Designing a minibinder for an arrestin-like domain

How can a small helical protein grip a surface made mostly of loops? This site mixes aromatic rings and prolines with charged side chains and backbone groups, so a binder must cover greasy patches without stranding polar atoms away from water. The target is an arrestin-like N-terminal domain-containing protein from a marine sediment metagenome.

Target sequence: MYGLRINTIESLLQGIGVAALPGEKLTVMVGDTVRVHLAVEYRGPAIDGEIHVSYGRQDTWFNEDGNKQSDTPVHFDQSMDWVPYEIACDVPIGGSPGSNYDLYVKIMGVPGPDIFSPTLLNVLDVLGVAEFRDFEITSYEKV

The starting binder has 64 residues and two helices: QNFEGYPFSKEILDPIRGNFLDMVDFIREHKLAKMSEKSRAEFEAYVAKDEKWFAEQYAKVAAQ

Here is the predicted structure of the unmutated complex.
């Protein structure tokens, strides 16, 4: 297992897809689904595992909140050579609103230790309610 | 090269250990100071567990 990395992150809003590169910020709402596009190279025996994707606050490591994470089954074929895999994982935005959430990705359930993607810092802002700004009365007059 | 039931070779272990060390270095550099005491303890326990696993695997390779 080598080179696990996030390629793109997208919000799966109803009727509109918005995508971000790693390091760009994505703004979503509670109830959205985020699709994480991953790449990894594998060689070895045929194995099964799971790709764990979660997002969370900066004061934690691998947030385990069940409504802010997902596990996606993955199968790697037997190979004597390095084989590239491209995998999409959907994670629900089911937690509380918040700013500057981190994104965590690993492969788990394989022989040996988990395989980590680099953590993406401060990439997800989650909105939960309508927000208004710059509301003002600019003028009025008698007619 | 045996697939099922085969102990990990050095050629397989080295990239896996590299990935592990890269994750450890990243967390220590960018997140550790911000982490709660509980999260730091969980992280260090995970690191210790995997370091033991690697030591055991490399010892098996050296005994071949």

All structures and binding effects here are computed, and only experiments could confirm them. Every replacement is in the binder, and each mutant is built from and compared with the reference, the best design so far.

1. The first mutant combines F3L, S9T and M23H. Phe3, in the opening loop, rests on the target's Pro45, Ser9 has no steady partner, and Met23 in helix 1 lies against the target's Trp61 and Phe116. Should we expect a downgrade? No, a predicted upgrade, and it becomes the reference. Leu3 and the binder's Tyr6 now meet the target's Pro111, His23 keeps only Phe116, and Thr9 stays free. The resettled loop may help, but no replacement can be credited alone.

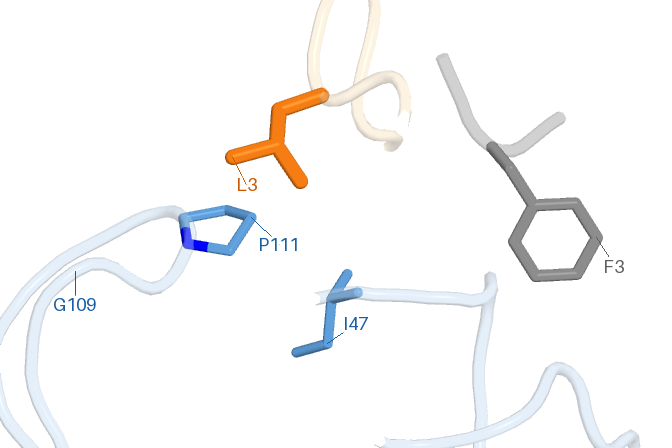
F3L near target Ile47, Gly109 and Pro111, with the old binder laid onto the new pose, the old side chain gray, the new one orange and target residues blue. Each close-up shows one of several predicted models, with close polar atoms joined by dashes; a bond that most other predictions lack is treated as absent in the text.

2. Next come L3D, F43R and Y46I. Leu3 touches the target's Pro111, while Phe43 and Tyr46 in helix 2 press on its Trp61, with Tyr46 also reaching its Phe116. Is this mutant predicted to bind worse? Yes, far worse. No reliable bound arrangement emerges, plausibly because charges now occupy positions that made nonpolar contacts.

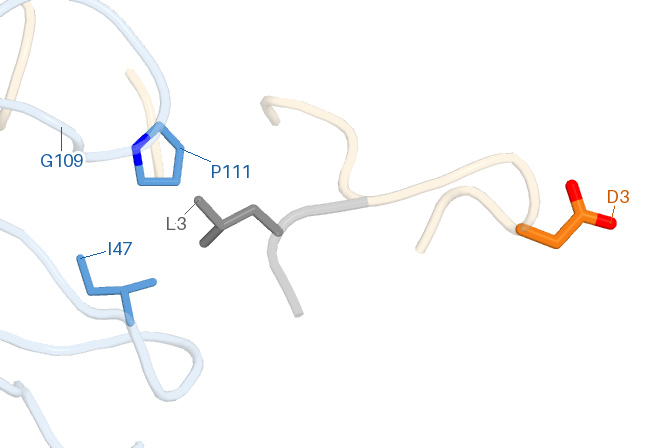
L3D laid onto the earlier design's pose, near target Ile47, Gly109 and Pro111.

3. Now take F43R alone, replacing a ring that sits against the target's Trp61. Would you expect less or more avid binding than the reference? Far less avid, by prediction. Again the binder cannot be placed with confidence, so this replacement is damaging by itself. A flexible, charged arginine is probably a poor substitute for phenylalanine beside the broad indole ring.

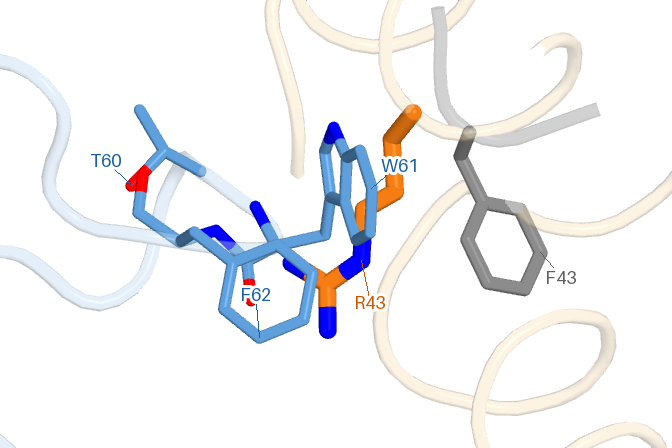
F43R laid onto the earlier design's pose, near target Thr60, Trp61 and Phe62.

4. Consider N19D, M35F and Y46K. Asn19 touches the target's Ile115 and hydrogen-bonds to its Phe116 backbone. Met35, between the helices, covers the target's Thr60 and Trp61, and Tyr46 meets Trp61 and Phe116. Should this count as a downgrade? Yes, a large predicted one, with no dependable model of the complex. Aspartate lacks asparagine's hydrogen-bond donor and lysine lacks tyrosine's ring, and either loss could matter.

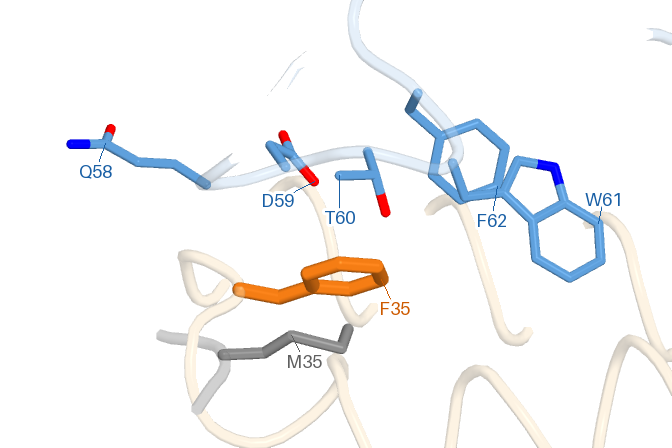
M35F beside the target stretch from Gln58 to Phe62.

5. F26I, I27V and K31L all alter helix 1. Phe26 lies on the target's Thr119 and Leu121, and Ile27 on its Trp61. Lys31 also touches Trp61, hydrogen-bonds to the target's Thr60 backbone and forms a salt bridge with its Asp102. Will modelled binding be worse? Yes, much worse, and no convincing pose remains. Leucine cannot make lysine's polar contacts, and the smaller neighbours may leave gaps.

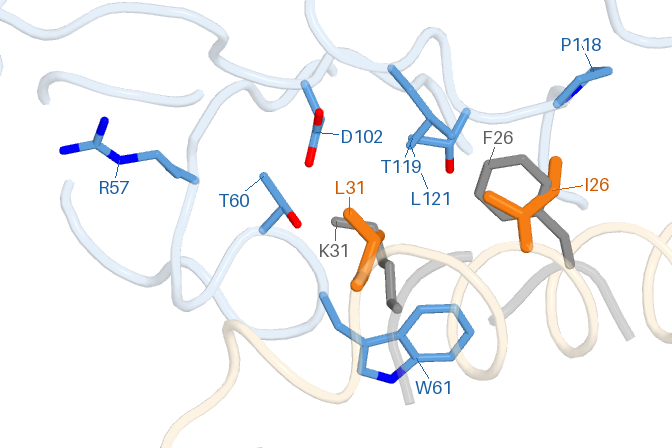
K31L and F26I with target residues including Thr60, Trp61, Asp102, Thr119 and Leu121.

6. L21N changes a helix 1 leucine that has no lasting contact with the target. Can you tell whether the mutant should bind less or more avidly? More avidly, the prediction says, and it becomes the reference. Asn21 has no steady partner either, so the contacts do not explain the gain.

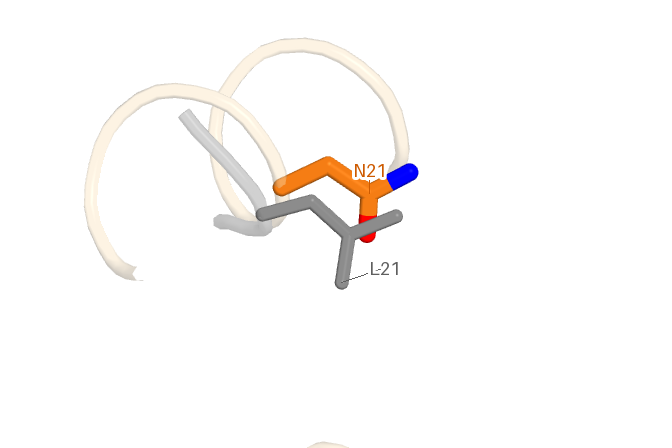
L21N, with no target residue close enough to be drawn.

7. In the mutant P7L, E11I and I27L, the outgoing Pro7 rests on the target's Pro45, Glu11 pairs with its Arg43, and Ile27 meets its Trp61. Is this a step down from the reference? Yes, a large computed drop. Ile11 lies against Arg43 without a salt bridge, Leu7 only grazes the target's Met80, and Leu27 skims its Trp61 and Thr119. The binder's Leu3 and Tyr6 also lose contacts, suggesting a loosened opening loop.

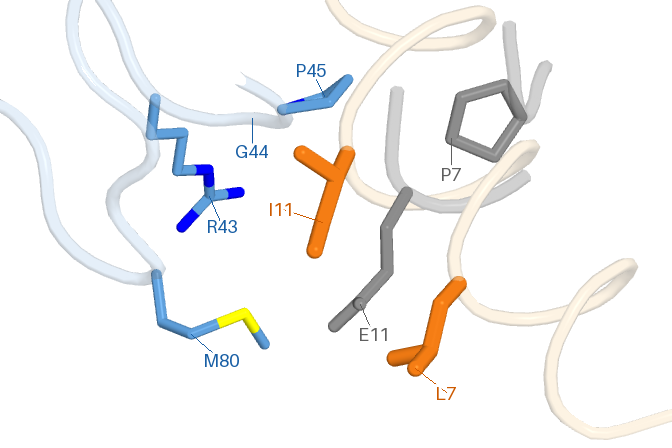
E11I and P7L near target Arg43, Gly44, Pro45 and Met80, with the old binder laid onto the new pose.

8. F8Y adds a hydroxyl to a loop phenylalanine lying on the target's Pro111 and Gly112. Is binding expected to weaken? Yes, sharply. Tyr8 stays on Pro111 and hydrogen-bonds to its backbone, but leaves Gly112. The binder's Leu3 loses Pro111, and its Tyr6 loses the target's Tyr42 and Ile47. Accommodating the hydroxyl seems to cost the loop more than the new bond repays.

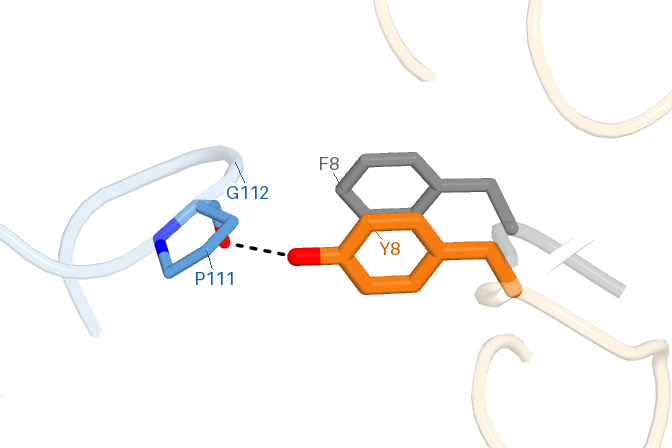
F8Y beside target Pro111 and Gly112.

9. Take M35F, S39T and F43L. Met35 covers the target's Asp59, Thr60 and Trp61, Ser39 brushes the same stretch, and Phe43 leans on Trp61. Would you predict less or more avid binding? Less avid, as modelled. Phe35 and Leu43 keep their predecessors' partners, but Thr39 has no steady contact, and the binder's Tyr6, Phe8 and Lys31 each lose ground. Leucine may preserve some of the nonpolar fit at position 43 that arginine could not.

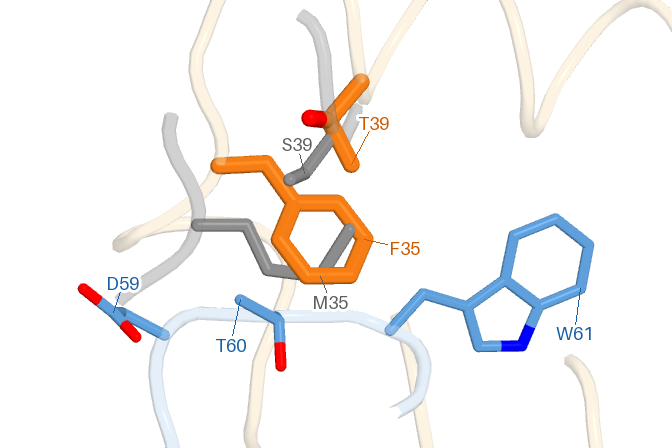
M35F and S39T beside target Asp59, Thr60 and Trp61.

10. S39D, E42D and D50Y alter helix 2 residues with only glancing contacts: Ser39 with the target's Asp59 to Trp61, Glu42 with its Trp61, and Asp50 with its Pro113. Should we call this a downgrade? No, a predicted upgrade, and all three enter the reference. Tyr50 lies on the target's Gly112 and Pro113, Asp39 meets its Thr60, and Asp42 grazes its Phe62. The binder's Ile12, Pro15 and Phe20 gain contacts while Tyr6 loses some. Aromatic rings stack well on proline, making Tyr50 a plausible but unproven contributor.

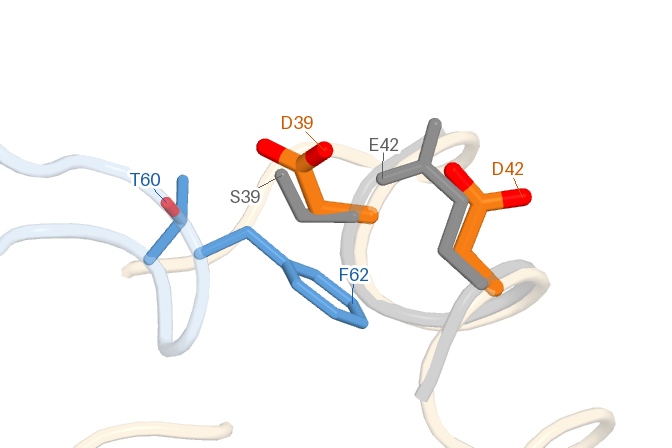
S39D and E42D near target Thr60 and Phe62, with the old binder laid onto the new pose.

11. Now try I16L, D42I and W53Q. Ile16 sits against the target's Pro113 and Ile115, Asp42 brushes its Phe62, and Trp53 spans its Pro111 to Pro113. Is predicted binding going to suffer? Yes, severely, and the binder's placement becomes uncertain. Losing tryptophan's broad face over the prolines is a likely cause, though the other replacements may share the blame.

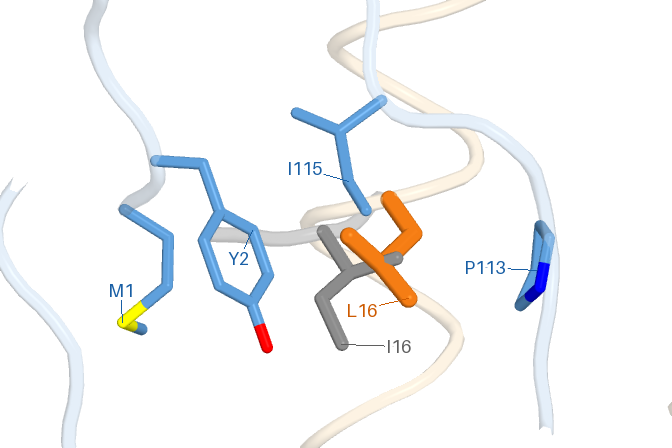
I16L among target Met1, Tyr2, Pro113 and Ile115.

12. Here the replacements are I27V, K34I and Y50H. Ile27 contacts the target's Trp61, Lys34 just reaches its Asp59, and Tyr50 covers its Gly112 and Pro113. Less avid than the reference, or more? Less, by computation. Val27 keeps Trp61, Ile34 meets the target's Gln58 and Asp59, and the binder's Lys31 and Asp39 gain polar bonds. However, His50 retains only Pro113 and the binder's Ile12 leaves the target's Arg43, so lost packing may outweigh the gains.

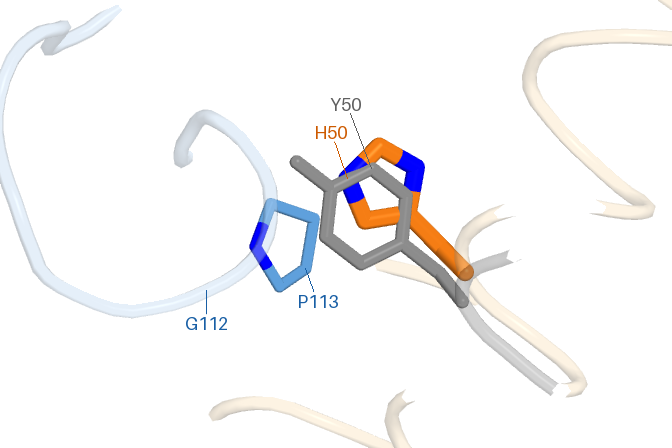
Y50H beside target Gly112 and Pro113.

13. I12Q, I16Y and Y46I replace Ile12 on the target's Arg43, Ile16 on its Pro113 and Ile115, and Tyr46 on its Trp61. Does this amount to a downgrade? Yes, a large one in the prediction. Tyr16 keeps those partners and hydrogen-bonds to the target's Gly112 and Pro113 backbone, Ile46 keeps Trp61, and Gln12 hardly reaches Arg43. The binder shifts on the target, perhaps to fit the larger ring at position 16.

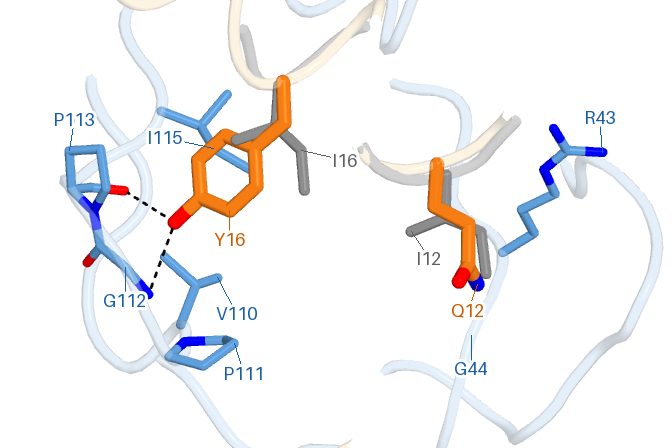
I16Y and I12Q with target residues including Arg43, Gly44, Gly112, Pro113 and Ile115.

14. Y46P alone replaces a helix 2 ring resting on the target's Trp61. Is the mutant expected to bind worse? Yes, far worse. Pro46 still touches Trp61, and the binder's His23 and Val47 join it there, so contacts alone do not explain the drop. Proline is small and lacks a backbone NH, so it probably both covers less surface and strains the helix.

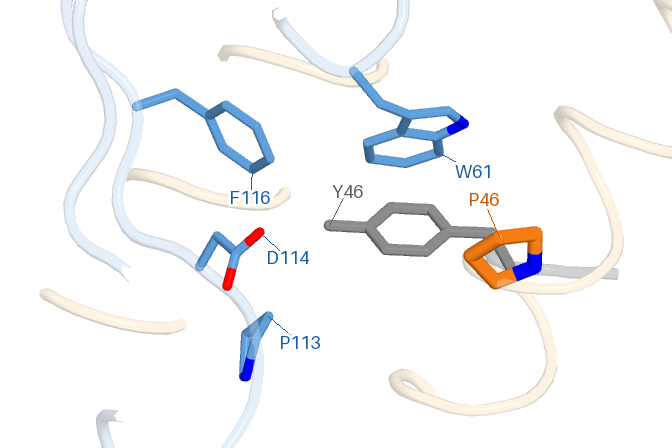
Y46P near target Trp61, Pro113, Asp114 and Phe116.

15. Consider P15A, I16T and F43P. Pro15 lies against the target's Tyr2 and Trp82, Ile16 against its Pro113 and Ile115, and Phe43 against its Trp61. Would you say binding becomes less or more avid? Much less avid, as predicted. Ala15 keeps only Trp82, Thr16 only Pro113, and Pro43 nothing steady. The binder moves, and its Lys31 loses the salt bridge to the target's Asp102. Smaller side chains and a disturbed helix could both contribute.

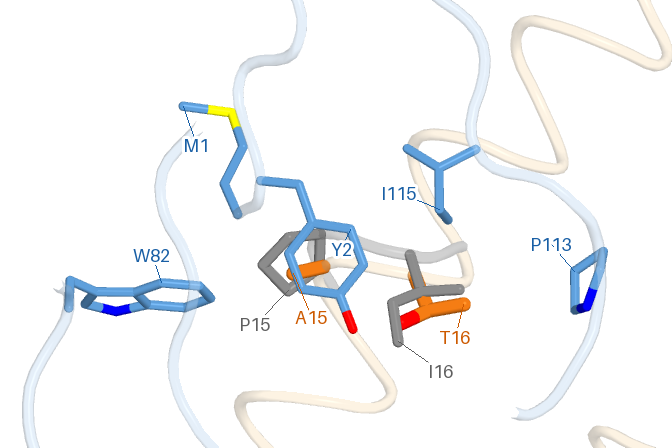
I16T and P15A among target Met1, Tyr2, Trp82, Pro113 and Ile115.

16. L3F, E11Y and F26L replace Leu3 on the target's Pro45, Glu11 at the fringe of its Arg43 and Trp82, and Phe26 on its Thr119 and Leu121. Should this be considered a downgrade? Yes, a large modelled one. Phe3 moves to the target's Gly44 and Gln78 to Met80, and Tyr11 meets Arg43 while the binder's Ile12 loses it. Leu26 merely skims Thr119, suggesting that a smaller side chain cannot span this patch, although that replacement is not tested alone.

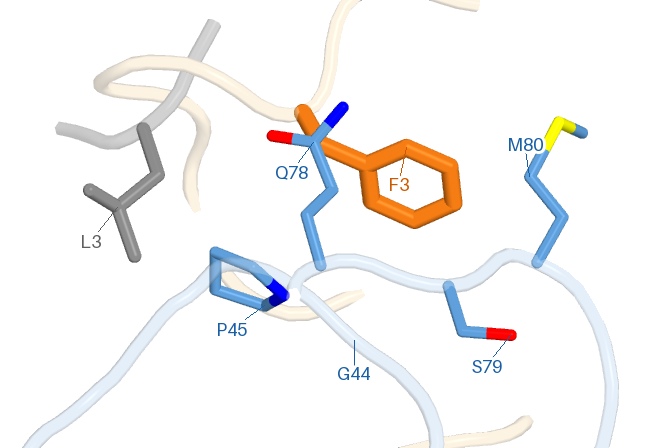
L3F near target Gly44, Pro45 and Gln78 to Met80, with the old binder laid onto the new pose.

The best design is mutant 10, carrying F3L, S9T, L21N, M23H, S39D, E42D and D50Y. It is predicted to be far better than the start, and its interface is modelled with confidence.

Final sequence: QNLEGYPFTKEILDPIRGNFNDHVDFIREHKLAKMSEKDRADFEAYVAKYEKWFAEQYAKVAAQ

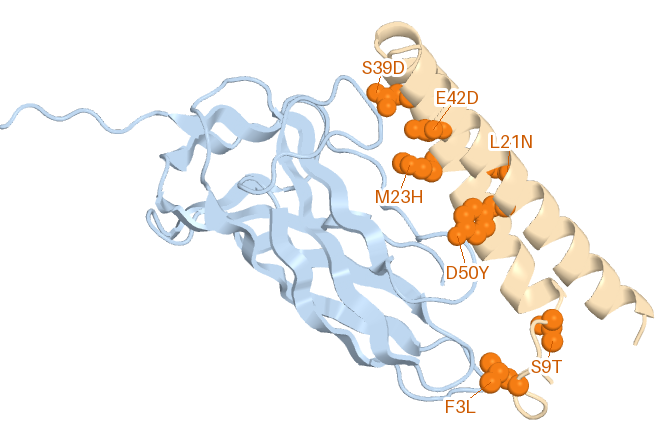
The whole final complex, with the target pale blue, the binder pale orange and side chains that differ from the start as orange spheres.

What does this target want? The predictions favor nonpolar cover for two of its loops. Around the target's Trp61, the binder supplies Ile27, Met35, Phe43 and Tyr46, and every mutant that removes either ring fares worse. Along the target's Pro111 to Pro113, it lays the aromatic Phe8, Phe20, Tyr50, Trp53 and Phe54, with the branched Ile16 bridging to the target's Ile115. The favored design also keeps a ring at position 26 over the target's Thr119 and Leu121, an amide at 19 for its Phe116 backbone, and a positive charge at 31 for its Asp102. Most of these preferences are inferred from combined replacements or from contacts alone.

Single replacements give the clearest advice: the predictions favor asparagine over leucine at binder position 21, and disfavor arginine at 43, proline at 46 and even an added hydroxyl at 8. More broadly, they argue against trading established packing for new hydrogen bonds.